Mutating a nanobody against an Oceanispirochaeta RNA-binding protein

The target is an RNA-binding protein from Oceanispirochaeta, possibly a single domain of it: MMNMSLLWKGVCSMSETTVQDVYLGNLSYDISDEDLYEILEQFGPVTDVNHIQKKGIAYVKFAQEEDAEMAIKSLEGVPFLGRKLIMDWAKPKKMSTRK

The starting binder is a 119-residue nanobody: QVKLQESGGGLVQPGESLTLSCAVSVRIALPFAAGWYRQAPGKQREMVASIDIPGSTNYLDSVKGRFTVSRDNTKNTVKLQMNSLKPEDTAIYYCNAIFRRRGEEYDYWGQGTQVTVSS

Computed backbone of the complex, before any changes:
């Protein structure tokens, strides 16, 4: 039997995302989307990764705000493939609902 | 494959210090929860110190104030600073790392390093 708390955290409340995006910068070009999921899911469920590989940046959504906050606190400045990760809350975009 | 390798064990006198190190071999650094456990002959393995992914620590009561666990995310290492060592600290010390993938936990263990504090 798998750990019940792990199972619970792995499946519960994944149906909606209301959390502000998290920005990742200074990513090595050798980091894949799968690598990003593996790194980030240590903190909790990740619902979206928008990886702009040629710019070395990504925008990520966590299911829970507290997981995102913990990831930022834990990973900011940590090197991945020789580059120190820049990680912070992404600025909210002001988007017109029309154009 | 994740591999853990302990180092820094040895024979010391009571009151001396040792630093244990655990190298975690991965292709890409992953944040991980880690800990140190020990097992003396004829006794059950017991948790000595732990550090979770955010960096919060926990200690066995008998080592609080003497042992300090730390993690270096830049080098994928976990260390245990052991001060004021006592003969009852004599044991094989194991490092442990826990990784989560797709909602499941995977435990990895080193082979252990002997710490002997002479009586």
């Amino acid at each position: 039997m798998m750990n019940m708390s792990l199972l619970w955290k792995g499946v519960c409340s994944m149906s909606e995302t209301t959390v502000q995006d998290v920005y990742l910068g200074n990513l090595s070009y050798d980091i894949s989307d799968e690598d990003l999921y593996e790194i980030l899911e240590q903190f909790g469920p990740v619902t979206d990764v928008n990886h702009i590989q040629k710019k070395g940046i990504a925008y990520v959504k966590f299911a829970q705000e507290e997981d995102a906050e913990m990831a930022i606190k834990s990973l900011e400045g940590v090197p991945f493939l020789g580059r120190k990760l820049i990680m912070d809350w992404a600025k909210p975009k002001k988007m017109s609902t029309r154009k | 494959q994740v591999k853990l390798q302990e180092s820094g064990g040895g024979l010391v006198q009571p009151g001396e210090s040792l630093t244990l190190s655990c190298a975690v071999s991965v292709r890409i650094a992953l944040p991980f929860a880690a800990g140190w456990y020990r097992q003396a002959p004829g006794k059950q393995r017991e948790m000595v110190a732990s550090i979770d992914i955010p960096g919060s620590t926990n200690y066995l009561d008998s080592v609080k104030g003497r042992f300090t666990v730390s993690r270096d995310n830049t080098k994928n290492t976990v260390k245990l600073q052991m001060n004021s060592l006592k003969p009852e600290d004599t044991a094989i010390y194991y490092c442990n790392a826990i990784f989560r993938r797709r909602g499941e936990e995977y435990d990895y263990w080193g082979q252990g390093t002997q710490v002997t504090v002479s009586s």

Binding effects and structures here are computational predictions, with no experimental measurements behind them. Residues are numbered sequentially along each chain, not by an antibody scheme. The starting design has no reliably placed position on the target. It is the first baseline, and each variant is built on and compared with the best design so far.

The predicted effect of R100H+G103K+E105S, all in the binder's CDR3 loop, on binding is negative. The mutations alter the loop's charges and replace a flexible glycine, but neither design docks convincingly, so contacts cannot explain the drop. The baseline stays.

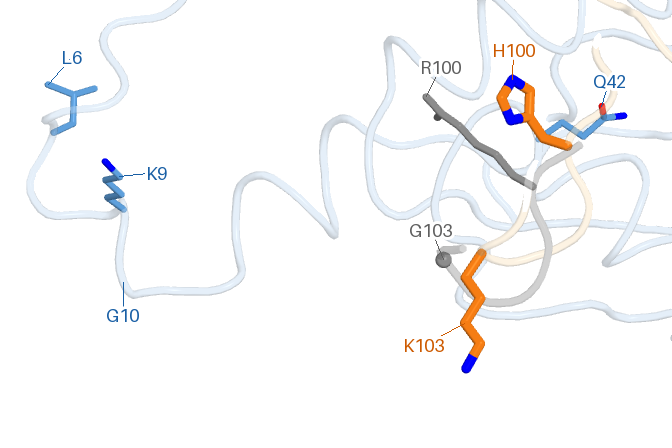
R100H and G103K near target L6, K9, G10 and Q42, with old side chains gray, new ones orange and target residues blue, as in all close-ups. Here and below, any dashes link polar atoms that lie close in one sampled model; some don't hold up in repeat predictions, and the text doesn't count them.

For I53D+R100L+R102M, the model expects binding to fall. CDR2 trades a hydrophobic side chain for an acid, and CDR3 trades two arginines for hydrophobic residues. Placement remains uncertain, leaving the cause open, and the mutations are dropped.

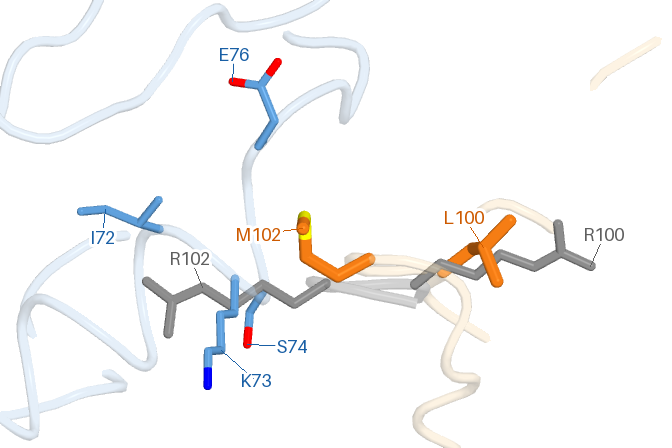
R102M and R100L with target I72, K73, S74 and E76, the old binder laid onto the new pose.

Probably, R27H+L30R+P31V in CDR1 leaves the binder holding the target more tightly in the model. A definite pose emerges: H27 rests against target F80 and L81, R30 forms a salt bridge with E38 on a target helix, and V31 grazes target Q42. Pairing a hydrophobic patch with a nearby charge plausibly fixes the loop in place, though the credit belongs to the set. This becomes the baseline.

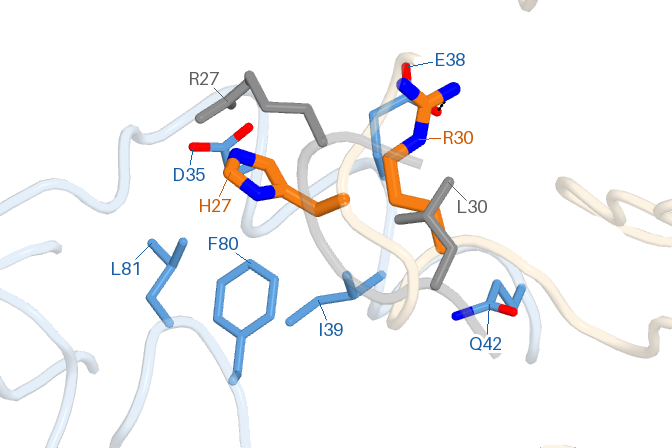
R27H and L30R with target D35, E38, I39, Q42, F80 and L81.

My guess from the prediction is that A29S weakens binding. The binder's A29 packs against target F80 while its backbone hydrogen-bonds to target Q42. With serine the pose becomes unreliable, perhaps because a hydroxyl suits the aromatic ring less than a plain methyl group does. Alanine stays.

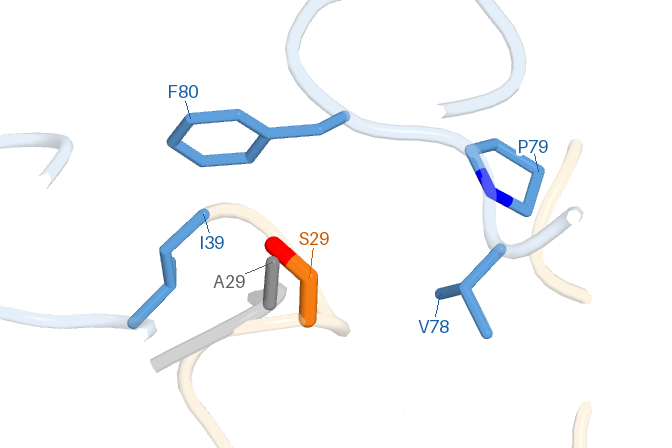
A29S with target I39, V78, P79 and F80.

For I28V+A29S+R30I, predicted binding to the target is lower. The binder's I28 has no consistent contact, but the other mutations remove the alanine against target F80 and the charge paired with target E38. The pose dissolves, the causes cannot be separated, and the baseline holds.

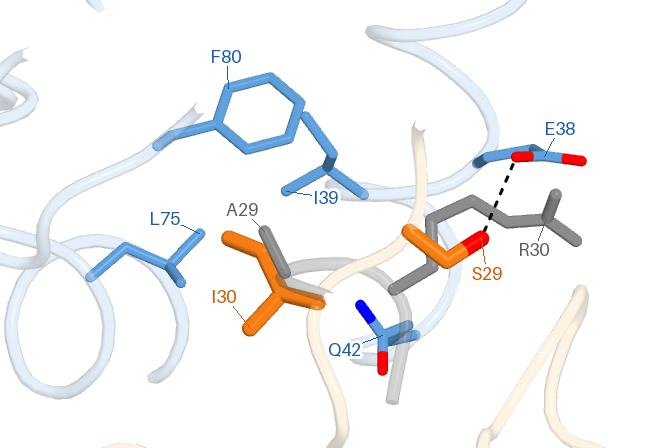
R30I and A29S with target E38, I39, Q42, L75 and F80.

The computed effect of R30I alone on binding is negative. Isoleucine cannot replace the salt bridge to target E38, and the binder no longer settles in place. This suggests that the arginine helps anchor this pose, and it is kept.

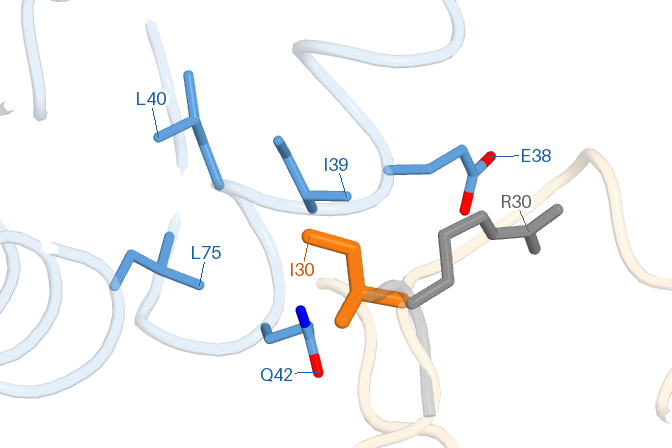
R30I with target E38, I39, L40, Q42 and L75, the variant laid onto the earlier pose.

For A29S+R30I+A34M, the model expects binding to fall sharply, and the pose is lost. Two individually unfavorable mutations are joined by a bulkier residue at binder position 34, which had no lasting target contact. Methionine might disturb the nanobody's own packing, but its share is unknown. None is kept.

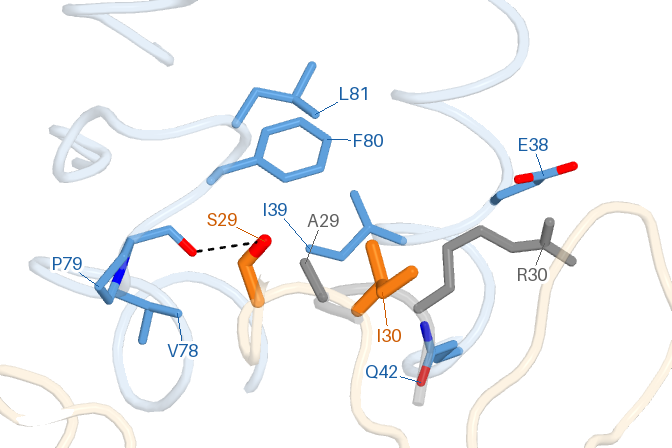
A29S and R30I with target E38, I39, Q42, V78, P79, F80 and L81.

Probably, H27R leaves the binder much more weakly bound in the model. The histidine ring lies against target F80 and L81, and restoring the original arginine leaves no dependable pose. With the rest of this loop unchanged, a long charged chain seems a poor substitute. Histidine stays.

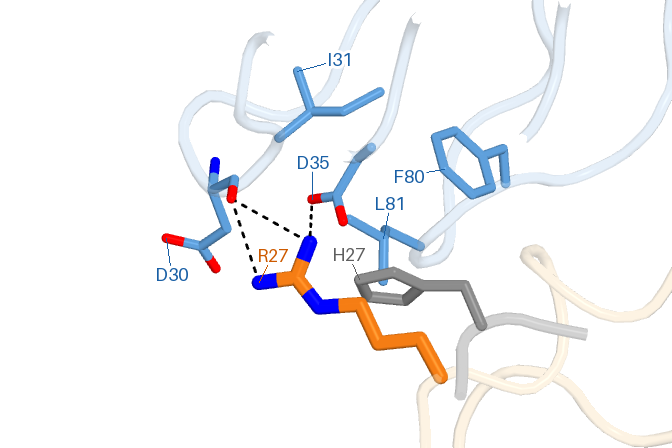
H27R with target D30, I31, D35, F80 and L81.

My guess from the prediction is that F32Y, in CDR1, leaves binding about unchanged. Both residues hydrogen-bond to target Q42 through the backbone, which may explain why the added hydroxyl matters little. Tyrosine also packs against that glutamine, without clear benefit, so F32 remains.

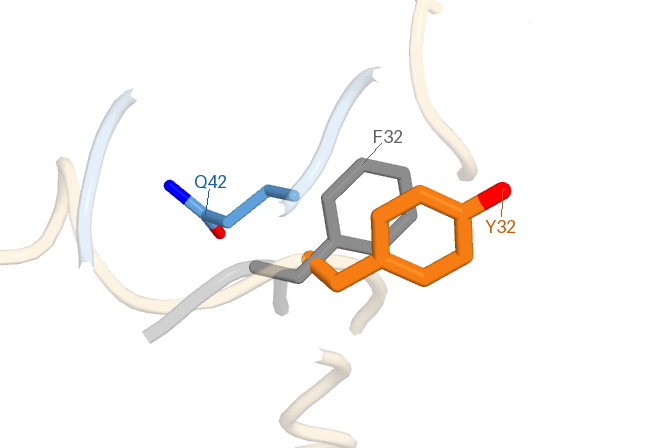
F32Y with target Q42.

For R30P+F32M+R102L, predicted binding to the target is lower. In the baseline, binder R30 pairs with target E38 and binder F32 bonds to target Q42. Binder R102 packs on target E41 and P45, holding E41 by a salt bridge and a backbone-to-backbone hydrogen bond. The variant has no stable placement, plausibly because it strips positive charge facing an acidic helix, and is dropped.

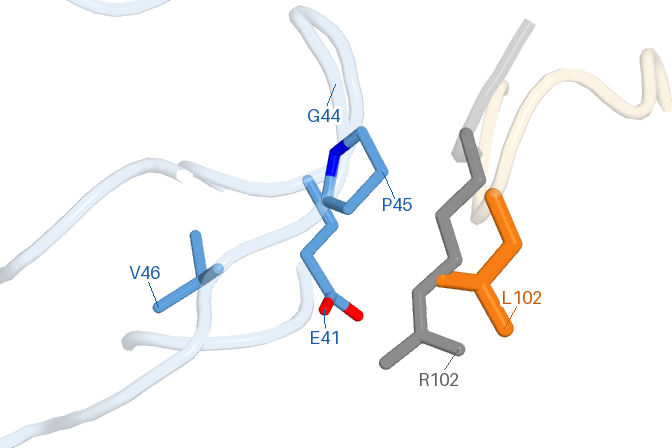
R102L with target E41, G44, P45 and V46, the variant laid onto the earlier pose.

The predicted effect of H27R+I28V+A29S on binding is strongly negative. Both the histidine and the alanine that touch target F80 are replaced, and the pose is lost. Shortening binder residue 28 does not rescue this combination, so the baseline stands.

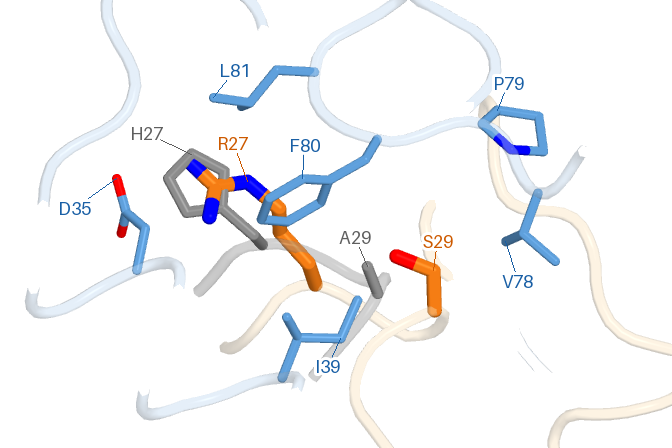
H27R and A29S with target D35, I39, V78, P79, F80 and L81.

For H27R+I28V+S56N, the model expects binding to rise. The pose shifts: R27 leaves the hydrophobic patch for a salt bridge with target D35, while V28, unlike I28, packs against target D35, I39, F80 and L81. N56 in CDR2, like the serine, makes no steady contact. Binder R30, V31 and T74 gain packing on target I39, F43 and P79, respectively. Binder A29 and F32 lose their bonds to target Q42, and binder R102 loses its salt bridge.

Arginine at 27 may work here because valine takes over the patch while A29 is retained, though no mutation is isolated. This is the new baseline.

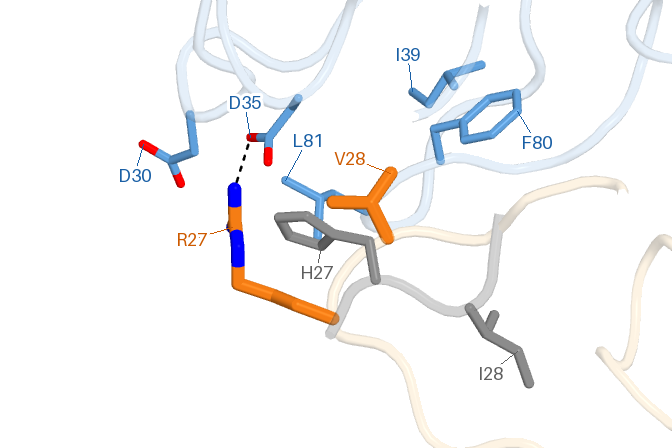
H27R and I28V with target D30, D35, I39, F80 and L81.

Probably, V28A leaves the binder more tightly bound in the model. Alanine keeps the packing on target D35, I39 and F80, gives up L81, and adds packing and a backbone hydrogen bond to target E38. The smaller side chain may let the loop approach the helix. Binder R30 trades its E38 salt bridge for packing on target V78 and F80, and binder A29 leaves F80. The mutation is carried forward.

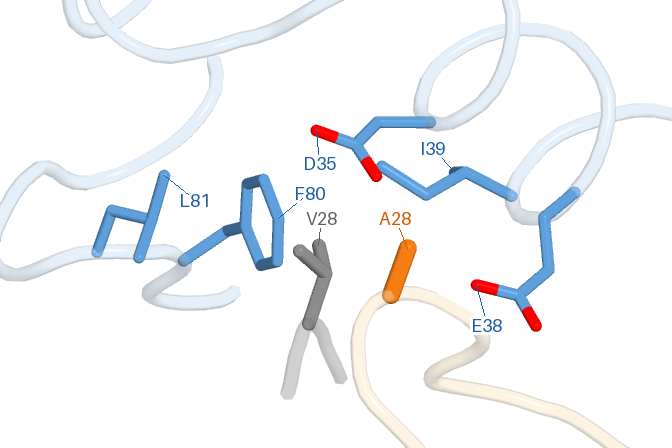
V28A with target D35, E38, I39, F80 and L81.

My guess from the prediction is that R27P+E104D strengthens binding. The pose shifts again, with P27 lying on target F80 in place of the arginine's salt bridge to target D35. Binder A29 regains target Q42 and F80, and binder R30 regains its bridge to target E38, while binder A28 loses packing on target D35, E38 and I39. Proline suits an aromatic face and may stiffen CDR1. Neither acid at CDR3 position 104 makes steady contact, but an indirect contribution is possible. Both mutations enter the baseline.

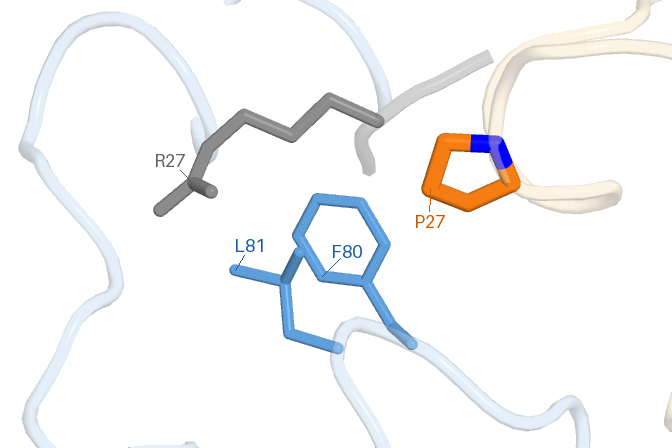
R27P with target F80 and L81, the old binder laid onto the new pose.

For R100H+R101H+R102L, predicted binding to the target is far lower. Binder R100 only brushes target E41 and Q42, but R101 bridges to target E34 and E41 and packs on target Y37, and R102 again grips E41. Mostly neutral histidines and a leucine presumably cannot match those acids, and no clear pose survives. The arginines stay.

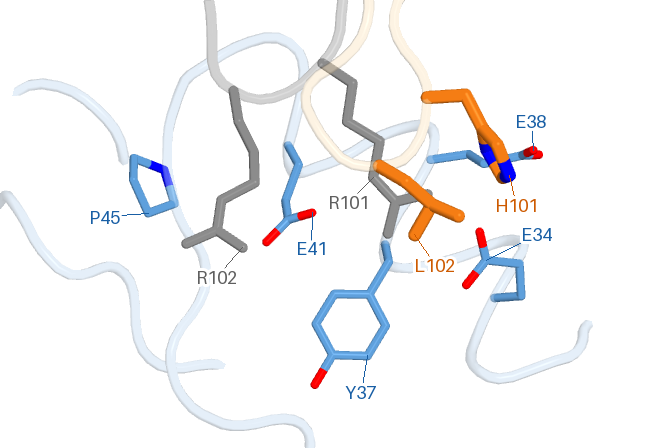
R101H and R102L with target E34, Y37, E38, E41 and P45, the variant laid onto the earlier pose.

The computed effect of V31T on binding is strongly negative. Threonine has valine's shape with a polar hydroxyl, yet both only skim target Q42. Binder R101 loses its packing on target E41, but the contacts do not explain so large a drop. Valine stays.

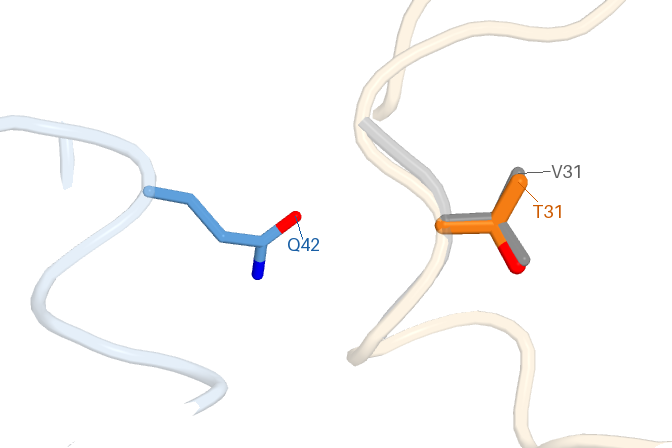
V31T with target Q42.

The best design carries R27P+I28A+L30R+P31V+S56N+E104D, has a confidently modelled interface, and is predicted to bind far better than the start: QVKLQESGGGLVQPGESLTLSCAVSVPAARVFAAGWYRQAPGKQREMVASIDIPGNTNYLDSVKGRFTVSRDNTKNTVKLQMNSLKPEDTAIYYCNAIFRRRGDEYDYWGQGTQVTVSS

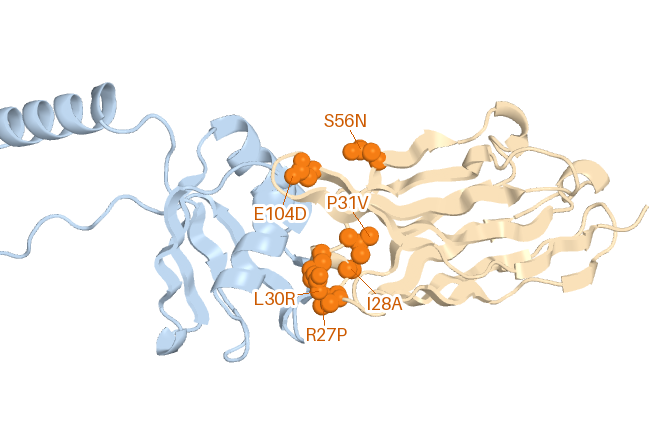
The final complex, with the target pale blue, the binder pale orange and side chains that differ from the start as orange spheres.

The predictions favor a binder that meets the target's acidic helix with positive charge and the neighboring F80 with compact, nonpolar groups. Arginines at binder positions 30, 101 and 102 serve target E38, E34 and E41. Binder P27 and A29 cover F80, and the backbones of binder A29 and F32 bond to target Q42, with tyrosine tolerated at 32. Binder I53 packs on target S74 and L75, P54 on S74, and framework N73 on target V78, though none is tested in this pose.

The predictions also favor keeping binder position 28 small and valine at 31. They argue against hydroxyls at 29 or 31, isoleucine at 30, and stripping the CDR3 arginines together. Arginine at 27 is favorable only in a shifted pose, where it reaches target D35 and its neighbor covers F80.